Tuning a nanobody against the nucleoid-associated protein Rru_A3472

The target is Rru_A3472, possibly just one domain of it: MKNIGQMLKQAQQLQTRMAEVQEELKAMDVSGQSAAGMCVVTLDGKGGVRSIKIDPSLVDPKETEVMEDLIVAAFNDAKAKVDEMVKEKMSELTGGLKLPPGMSLPF

The binder is a nanobody that starts as: QVKLEESGGGLVQAGRSLRLSCAASEHLGDALLVGWFRQAPGKERESVAVILGRSGRISYADSVKGRFTISRDNAKKTLYLQMNSLKPEDTAVYYCAALLRGRELYESWGQGTQVTVSS

Modelled complex:
Amino acid sequence: MKNIGQMLKQAQQLQTRMAEVQEELKAMDVSGQSAAGMCVVTLDGKGGVRSIKIDPSLVDPKETEVMEDLIVAAFNDAKAKVDEMVKEKMSELTGGLKLPPGMSLPF
Amino acid sequence: QVKLEESGGGLVQAGRSLRLSCAASEHLGDALLVGWFRQAPGKERESVAVILGRSGRISYADSVKGRFTISRDNAKKTLYLQMNSLKPEDTAVYYCAALLRGRELYESWGQGTQVTVSS
Repeated sequence: MKNIGQMLKQAQQLQTRMAEVQEELKAMDVSGQSAAGMCVVTLDGKGGVRSIKIDPSLVDPKETEVMEDLIVAAFNDAKAKVDEMVKEKMSELTGGLKLPPGMSLPF
Repeated sequence: QVKLEESGGGLVQAGRSLRLSCAASEHLGDALLVGWFRQAPGKERESVAVILGRSGRISYADSVKGRFTISRDNAKKTLYLQMNSLKPEDTAVYYCAALLRGRELYESWGQGTQVTVSS
């Protein structure tokens, strides 16, 4: 059962599954936060930005650095979650399959 | 990293007062934000009172305005919350927190102190 034809069929199935994963990631919401949710950033599973929510108590024209720092922290929190989720999906996709030479994943 | 420890919680009758203290292991004078937060059973953690950075601007949750007062004593490395006219709705675990810039931005949270307000 380990011939070139079988390996190509498995590779085609992997590519189909990869396209499905990409659509799943685009449809997901991944939120990061700072200051107990006073700032929340939401990304999709591909790292696209969906929204930023800021508690009005942080809005002060004379203290913009506080708000900026909290937004950065919330982005980094969300980004770390996206990275871990993508890493897990990659591990699942490649854990039982051997790619043919010259084939790469679309990530 | 700055460590925070709350104290002063307890059981108290409605209409009474409590004063919470938050001891910091280091100065909070350069903190970008310091404040008190609370979490009631079955609810998400919410801000109660915060002091913004260098300006010292204070913001309170609507539910506590006029009853609670946040203050700090930078020399003593301590943040306070004076809670007057307590209501059963104020029952929660109270946390102090600071947002600081070391090499990178980080948050420091205390372990929390229980406040229970009985009818």

The target site has a small nonpolar patch (Ala35, Ala36, Met38, Leu70) and an acidic stretch (Asp60, Glu63, Glu65, Asp69). The nanobody rests its framework residues Phe37, Arg45, Ser47 and Trp109 on the patch, while its binding loops, CDR1 to CDR3, reach the acids. Numbering is sequential along each chain, with no antibody scheme.

All structures and binding changes here are computational predictions, not observations. Each mutant is built on and compared with the baseline, the best design so far, and mutations always refer to the binder.

Problem: What does Ser59Asp/Leu105Trp do to the interaction?

Solution: It is predicted to loosen it. In the baseline, binder Ser59 lies against target Ser57, and binder Leu105 against target Asp69. The mutant cannot be placed reliably, so either the added charge or the bulky ring could be responsible.

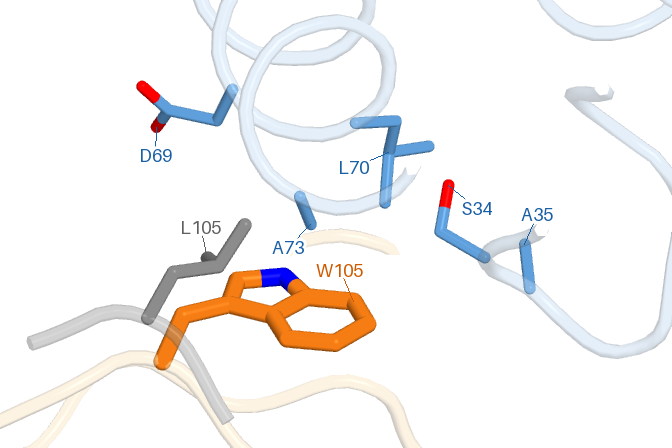
Leu105Trp with target Ser34, Ala35, Asp69, Leu70 and Ala73; close-ups show the old side chain gray, the new one orange and target residues blue. Here and below, any dashes link polar atoms that lie close in one sampled model; the description keeps to bonds found in a majority of the models.

Problem: Would one expect Arg54Asn/Ser59Asn to bind less well than the baseline?

Solution: Yes, weaker binding is expected. In CDR2, Arg54 grazes target Glu63 and Ser59 meets target Ser57. The new contacts are uncertain, but removing a positive charge near an acid may hurt.

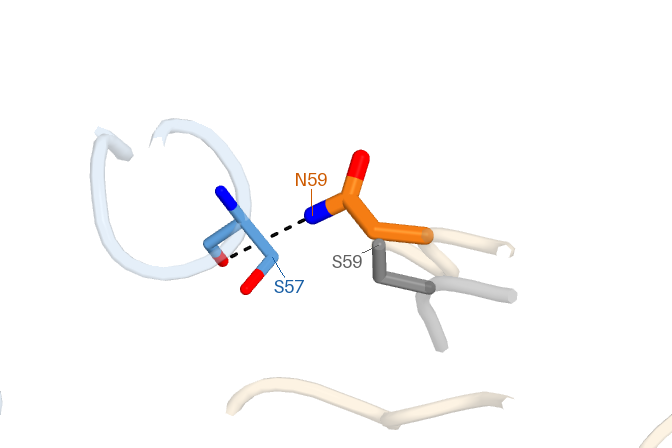
Ser59Asn beside target Ser57.

Problem: Leu33Met/Glu107Tyr: good idea or bad idea for binding?

Solution: Bad idea; predicted binding drops. Binder Leu33 only brushes the nonpolar patch, whereas Glu107 in CDR3 hydrogen-bonds to the backbone of target Ala35. With no dependable model of this complex, neither mutation can be singled out.

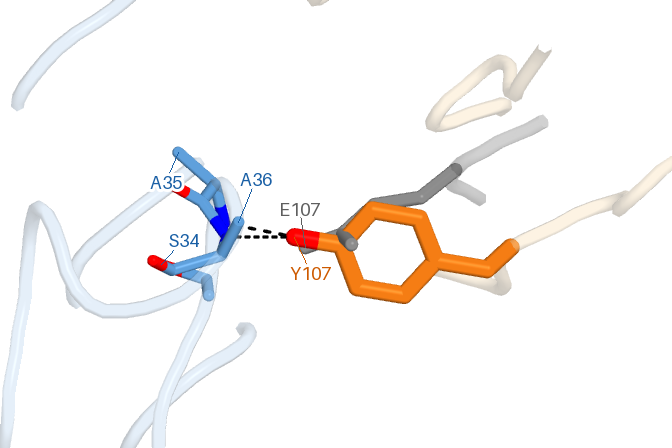
Glu107Tyr with target Ser34, Ala35 and Ala36.

Problem: How does Leu105Ile affect the interaction?

Solution: Not notably; the modelled interaction holds, and the baseline stays. Both side chains rest on target Asp69, suggesting that this CDR3 position tolerates different branching at the same size.

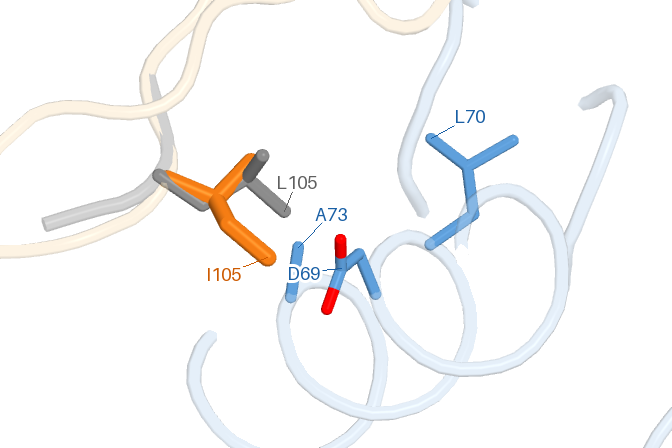
Leu105Ile with target Asp69, Leu70 and Ala73.

Problem: Should Leu52Tyr/Gly53Trp/Ser59Arg bind less well than the baseline?

Solution: No, comparable binding is expected, and the mutations are not kept. In CDR2, Tyr52 replaces leucine's faint contacts with a hydrogen bond to the backbone of target Ser57 and packing against target Glu63 and Val66. Binder Trp53 and Arg59 make little contact. Binder Arg57 gains a salt bridge to target Glu63, but binder Ser55 loses its backbone hydrogen bond there, so gains and losses may cancel.

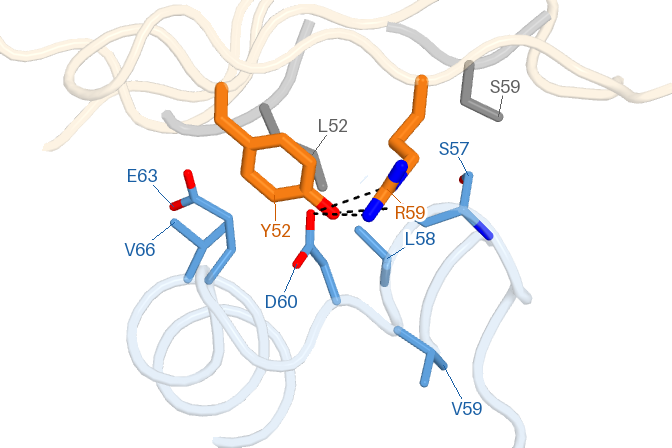
Leu52Tyr and Ser59Arg with target Ser57, Asp60, Glu63 and Val66.

Problem: Is Gly53Lys/Ser59Gly/Arg101Phe a good or bad move?

Solution: A bad one; computed binding falls. Phenylalanine cannot reproduce the salt bridge from Arg101 in CDR3 to target Asp69. That is a plausible cost, though CDR2 changes too and the mutant's placement is unresolved.

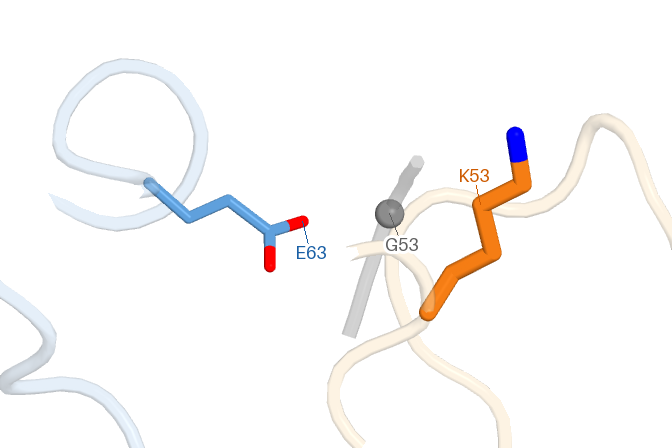
Gly53Lys with target Glu63.

Problem: What does Leu32Val/Arg57Pro/Arg101Ser do to the interaction?

Solution: It loosens the predicted interaction. Binder Leu32 touches target Asp69, while binder Arg57 and Arg101 form salt bridges to target Asp60 and Asp69, respectively. No trustworthy arrangement emerges for the mutant, but losing both charges probably suits this acidic surface poorly.

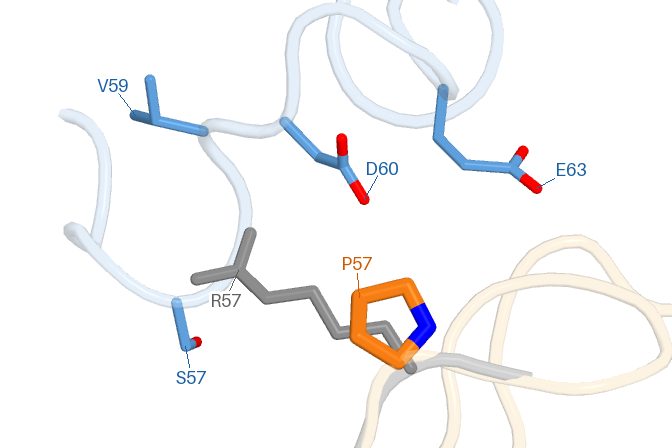
Arg57Pro, overlaid on the baseline's pose, with target Ser57, Val59, Asp60 and Glu63.

Problem: Would one anticipate weaker binding from Leu52Gly/Ser55Gly?

Solution: Yes, that is the prediction. Binder Leu52 makes only light contact, but binder Ser55 hydrogen-bonds to target Glu63 through both backbone and side chain. Glycines remove the side chains and may make CDR2 floppier, although how this mutant sits is unclear.

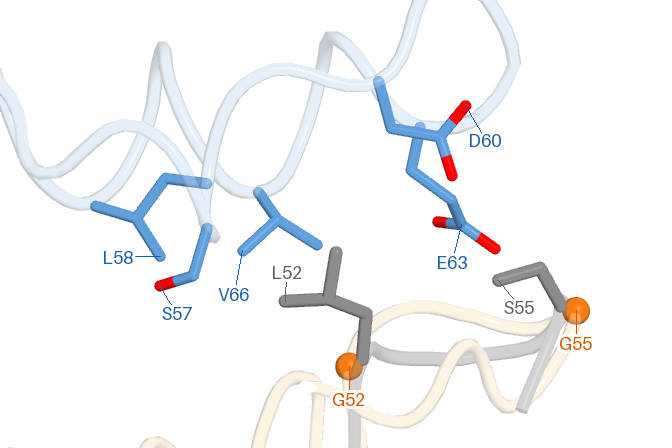
Leu52Gly and Ser55Gly, overlaid on the baseline's pose, with target Ser57, Asp60, Glu63 and Val66.

Problem: Glu107Thr: good idea or bad?

Solution: Bad; modelled binding drops. Binder Glu107 leans on target Ser34 and hydrogen-bonds to the backbone of target Ala35. Threonine may be too short to do the same, though there is no reliable structure to confirm it.

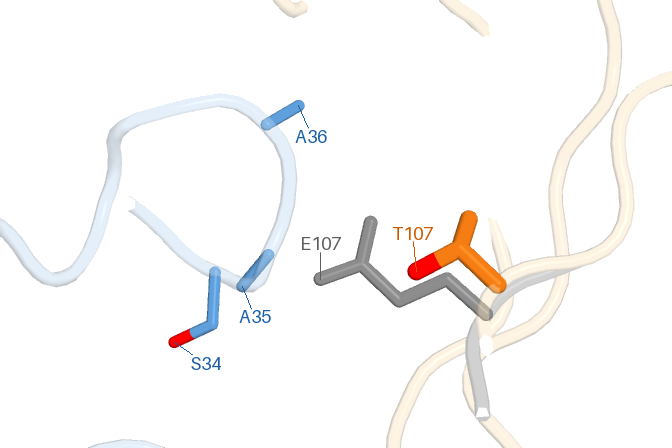
Glu107Thr with target Ser34, Ala35 and Ala36.

Problem: How does Leu32Gln change the interaction?

Solution: It is predicted to tighten it, and this mutant becomes the baseline. In CDR1, leucine merely presses against target Asp69, whereas glutamine hydrogen-bonds to it. An amide is probably a better neighbor for that carboxylate than a hydrocarbon is.

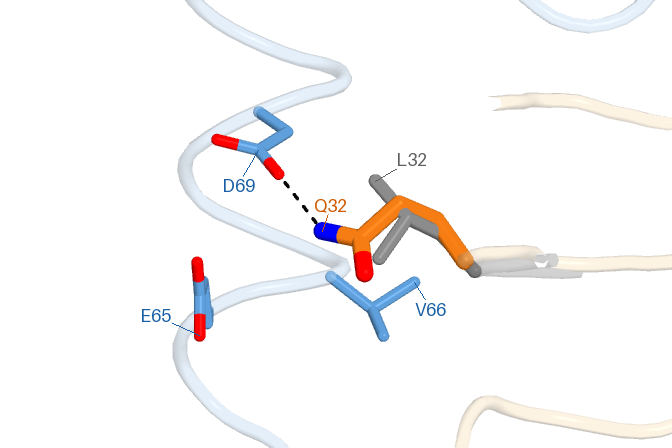
Leu32Gln with target Glu65, Val66 and Asp69.

Problem: Should Leu52His bind less well than the baseline?

Solution: Yes, weaker binding is expected. Where leucine only skims the target, histidine hydrogen-bonds to the backbone of target Ser57 and meets target Asp60. Elsewhere, binder Gln32 loses its bond to target Asp69, and the framework trades some nonpolar packing for hydrogen bonds. The local gain may come at the expense of the wider fit.

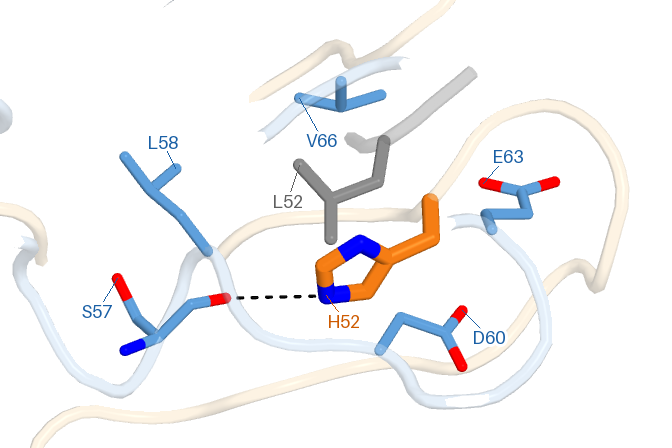
Leu52His with target Ser57, Leu58, Asp60, Glu63 and Val66.

Problem: Is Leu33Ala/Leu99Tyr good or bad for binding?

Solution: Neither, really. Predicted binding holds steady, and the baseline stays. Binder position 33 makes little contact either way. In CDR3, Tyr99 keeps leucine's contacts with target Ala35 and Leu70 and adds target Ser34 and Ala73. It also hydrogen-bonds to the Ala35 backbone while binder Glu107 stops doing so, perhaps an even exchange.

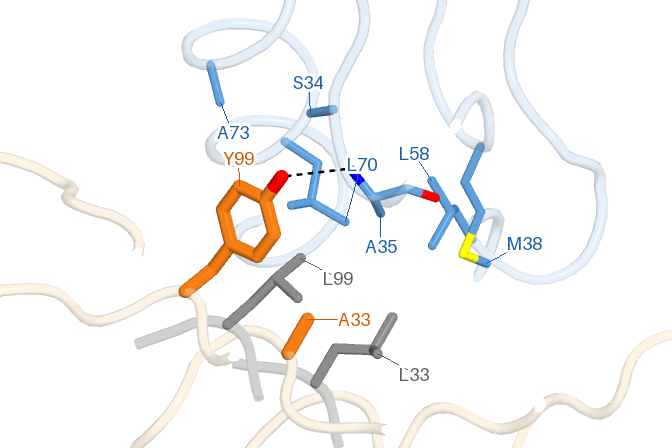
Leu33Ala and Leu99Tyr with target Ser34, Ala35, Met38, Leu70 and Ala73.

Problem: What does Asp30Gly/Ser55Arg do to the interaction?

Solution: It tightens the predicted interaction greatly, and both mutations join the baseline. Binder Arg55 keeps the backbone hydrogen bond to target Glu63 and adds a salt bridge to target Asp60, despite lying against the target's positive Lys62. Binder position 30 has no lasting contact before or after. The bridge is the visible gain, but shedding an acid may also help against this negative surface.

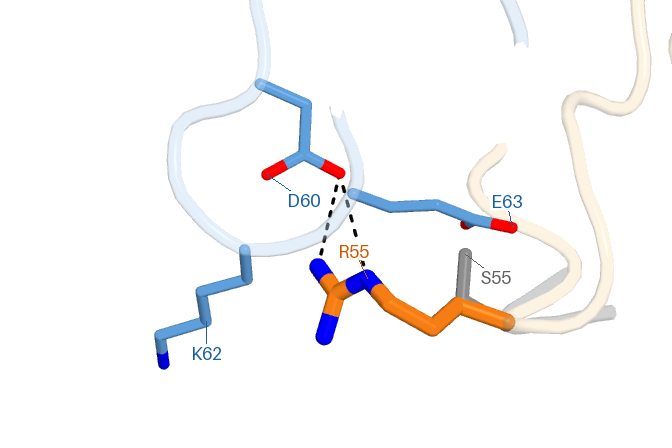
Ser55Arg with target Asp60, Lys62 and Glu63.

Problem: Would one expect Gln32Tyr/Leu52Ile/Glu104Gly to bind less well than the baseline?

Solution: Yes, it is computed to bind more weakly. Binder Tyr32 still hydrogen-bonds to target Asp69, binder Ile52 settles against target Ser57 and Val66, and binder position 104 has no steady contact. However, binder Arg101 loses its salt bridge to Asp69, and framework Phe37 and Trp109 leave target Ala35, which may outweigh the added packing.

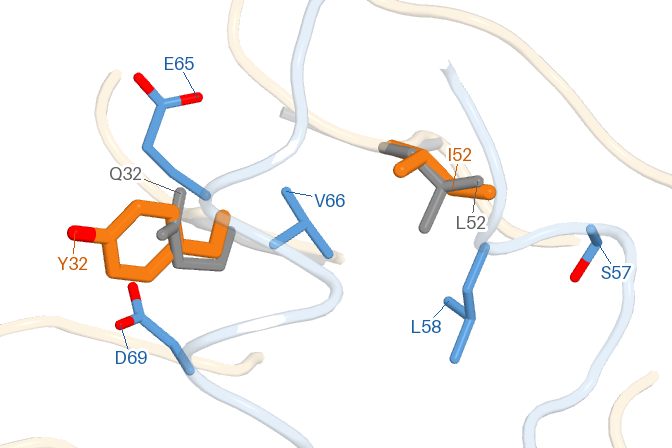
Gln32Tyr and Leu52Ile with target Ser57, Val66 and Asp69.

Problem: Gln32Arg/Leu52Ile/Gly56Ser: good idea or bad?

Solution: Good; predicted affinity rises, and this becomes the baseline. Binder Arg32 turns the hydrogen bond with target Asp69 into a salt bridge. In CDR2, Ile52 again meets target Ser57 and Val66, Ser56 makes no lasting contact, and Arg54 gains a salt bridge to target Glu63. Since Ile52 also appears in the previous mutant, the new charge is a tempting explanation, but it is not tested alone.

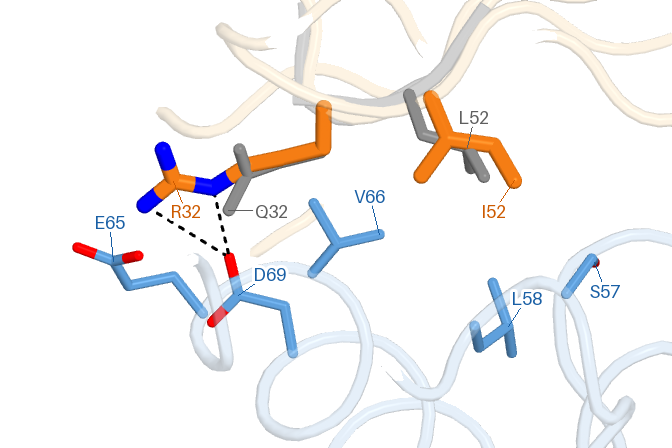
Gln32Arg and Leu52Ile with target Ser57, Val66 and Asp69.

Problem: How does Arg32Lys/Leu99Phe affect the interaction?

Solution: It loosens the modelled interaction. Binder Lys32 keeps the salt bridge to target Asp69 but loses target Val66, and binder Phe99 keeps target Ala35 but loses target Leu70. The bridge from binder Arg54 to target Glu63 also goes. Preserving charge and nonpolar character seems insufficient when the shapes change.

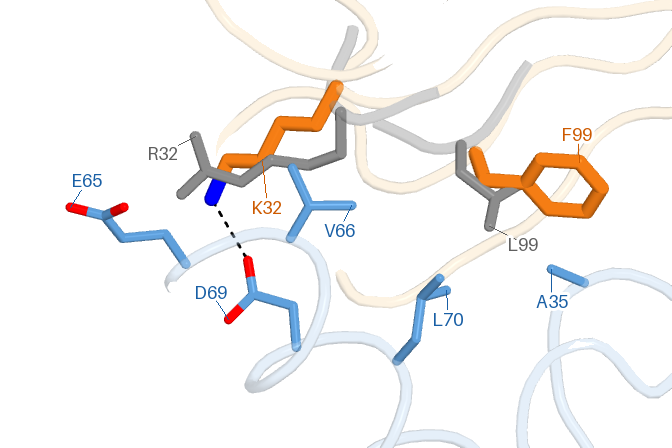
Arg32Lys and Leu99Phe with target Ala35, Val66, Asp69 and Leu70.

Problem: Should Leu99Glu bind less well than the baseline?

Solution: Yes, far weaker binding is expected. Glutamate still touches target Ala35 and Leu70 and even hydrogen-bonds to the Ala35 backbone, so the contacts alone do not explain the drop. The likely cost is stripping water from a charge to place it on a nonpolar patch in an already acidic site.

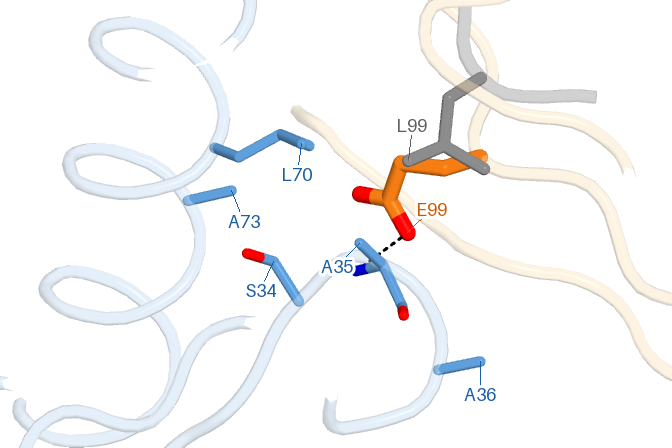
Leu99Glu with target Ser34, Ala35, Ala36, Leu70 and Ala73.

Problem: Is Gly53Asn/Ser59Arg/Leu99Asp a good or bad move?

Solution: A bad one; predicted binding falls sharply. Binder Gly53 and Ser59 hardly reach the target, while binder Leu99 covers target Ala35 and Leu70. The mutant's contacts cannot be trusted, but the glutamate result makes the acid at position 99 the main suspect.

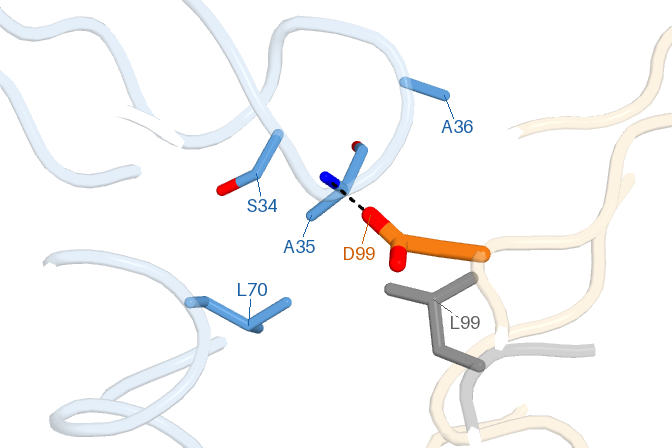
Leu99Asp with target Ser34, Ala35, Ala36 and Leu70.

Problem: What does Val50Ile/Ile52Leu/Arg57Lys do to the interaction?

Solution: It is predicted to loosen it. Binder Ile50 loses most of valine's contact with target Met38, and binder Leu52 shifts from target Ser57 to Leu58. Binder Lys57 moves a hydrogen bond from the backbone of target Ser57 to that of Val59, and touches target Asp60 without arginine's salt bridge. Any of these CDR2 changes could contribute.

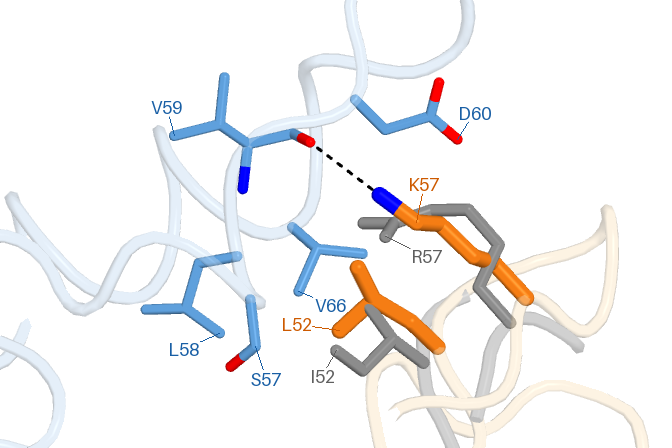
Ile52Leu and Arg57Lys with target Ser57, Leu58, Val59, Asp60 and Val66.

The best design overall carries Asp30Gly/Leu32Arg/Leu52Ile/Ser55Arg/Gly56Ser. Its interface is modelled with confidence, and it is predicted to bind far better than the start.

Its sequence is: QVKLEESGGGLVQAGRSLRLSCAASEHLGGARLVGWFRQAPGKERESVAVIIGRRSRISYADSVKGRFTISRDNAKKTLYLQMNSLKPEDTAVYYCAALLRGRELYESWGQGTQVTVSS

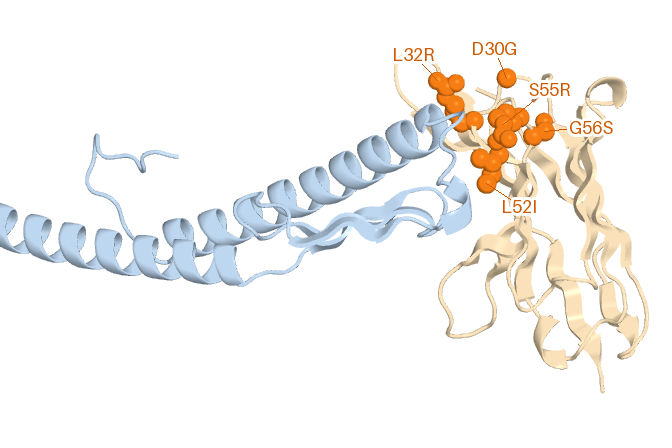
The final complex, with the target pale blue, the binder pale orange and side chains that differ from the start as orange spheres.

So what does this target want? Along its acidic stretch, the predictions favor arginines. Binder Arg32 and Arg101 pair with target Asp69, binder Arg55 and Arg57 with target Asp60, and binder Arg54 with target Glu63 and Glu65. Several also pack or hydrogen-bond, which may be why mutants with lysine at binder position 32 or 57 fare worse, although both carry other mutations.

On the nonpolar patch, the predictions favor keeping the framework contacts, binder Val50 against target Met38, and binder Leu99 against target Ala35 and Leu70. They also favor keeping binder Glu107, which bonds to the target backbone. Leucine and isoleucine serve about equally at binder position 105, and isoleucine fits at binder position 52, though its own contribution is not isolated.

Above all, the predictions argue against an acid at binder position 99. They also disfavor histidine at 52, threonine at 107, and combinations that strip arginines from the loops. Extra contacts at one position are no guarantee of better predicted binding, because they can come with losses elsewhere in the interface.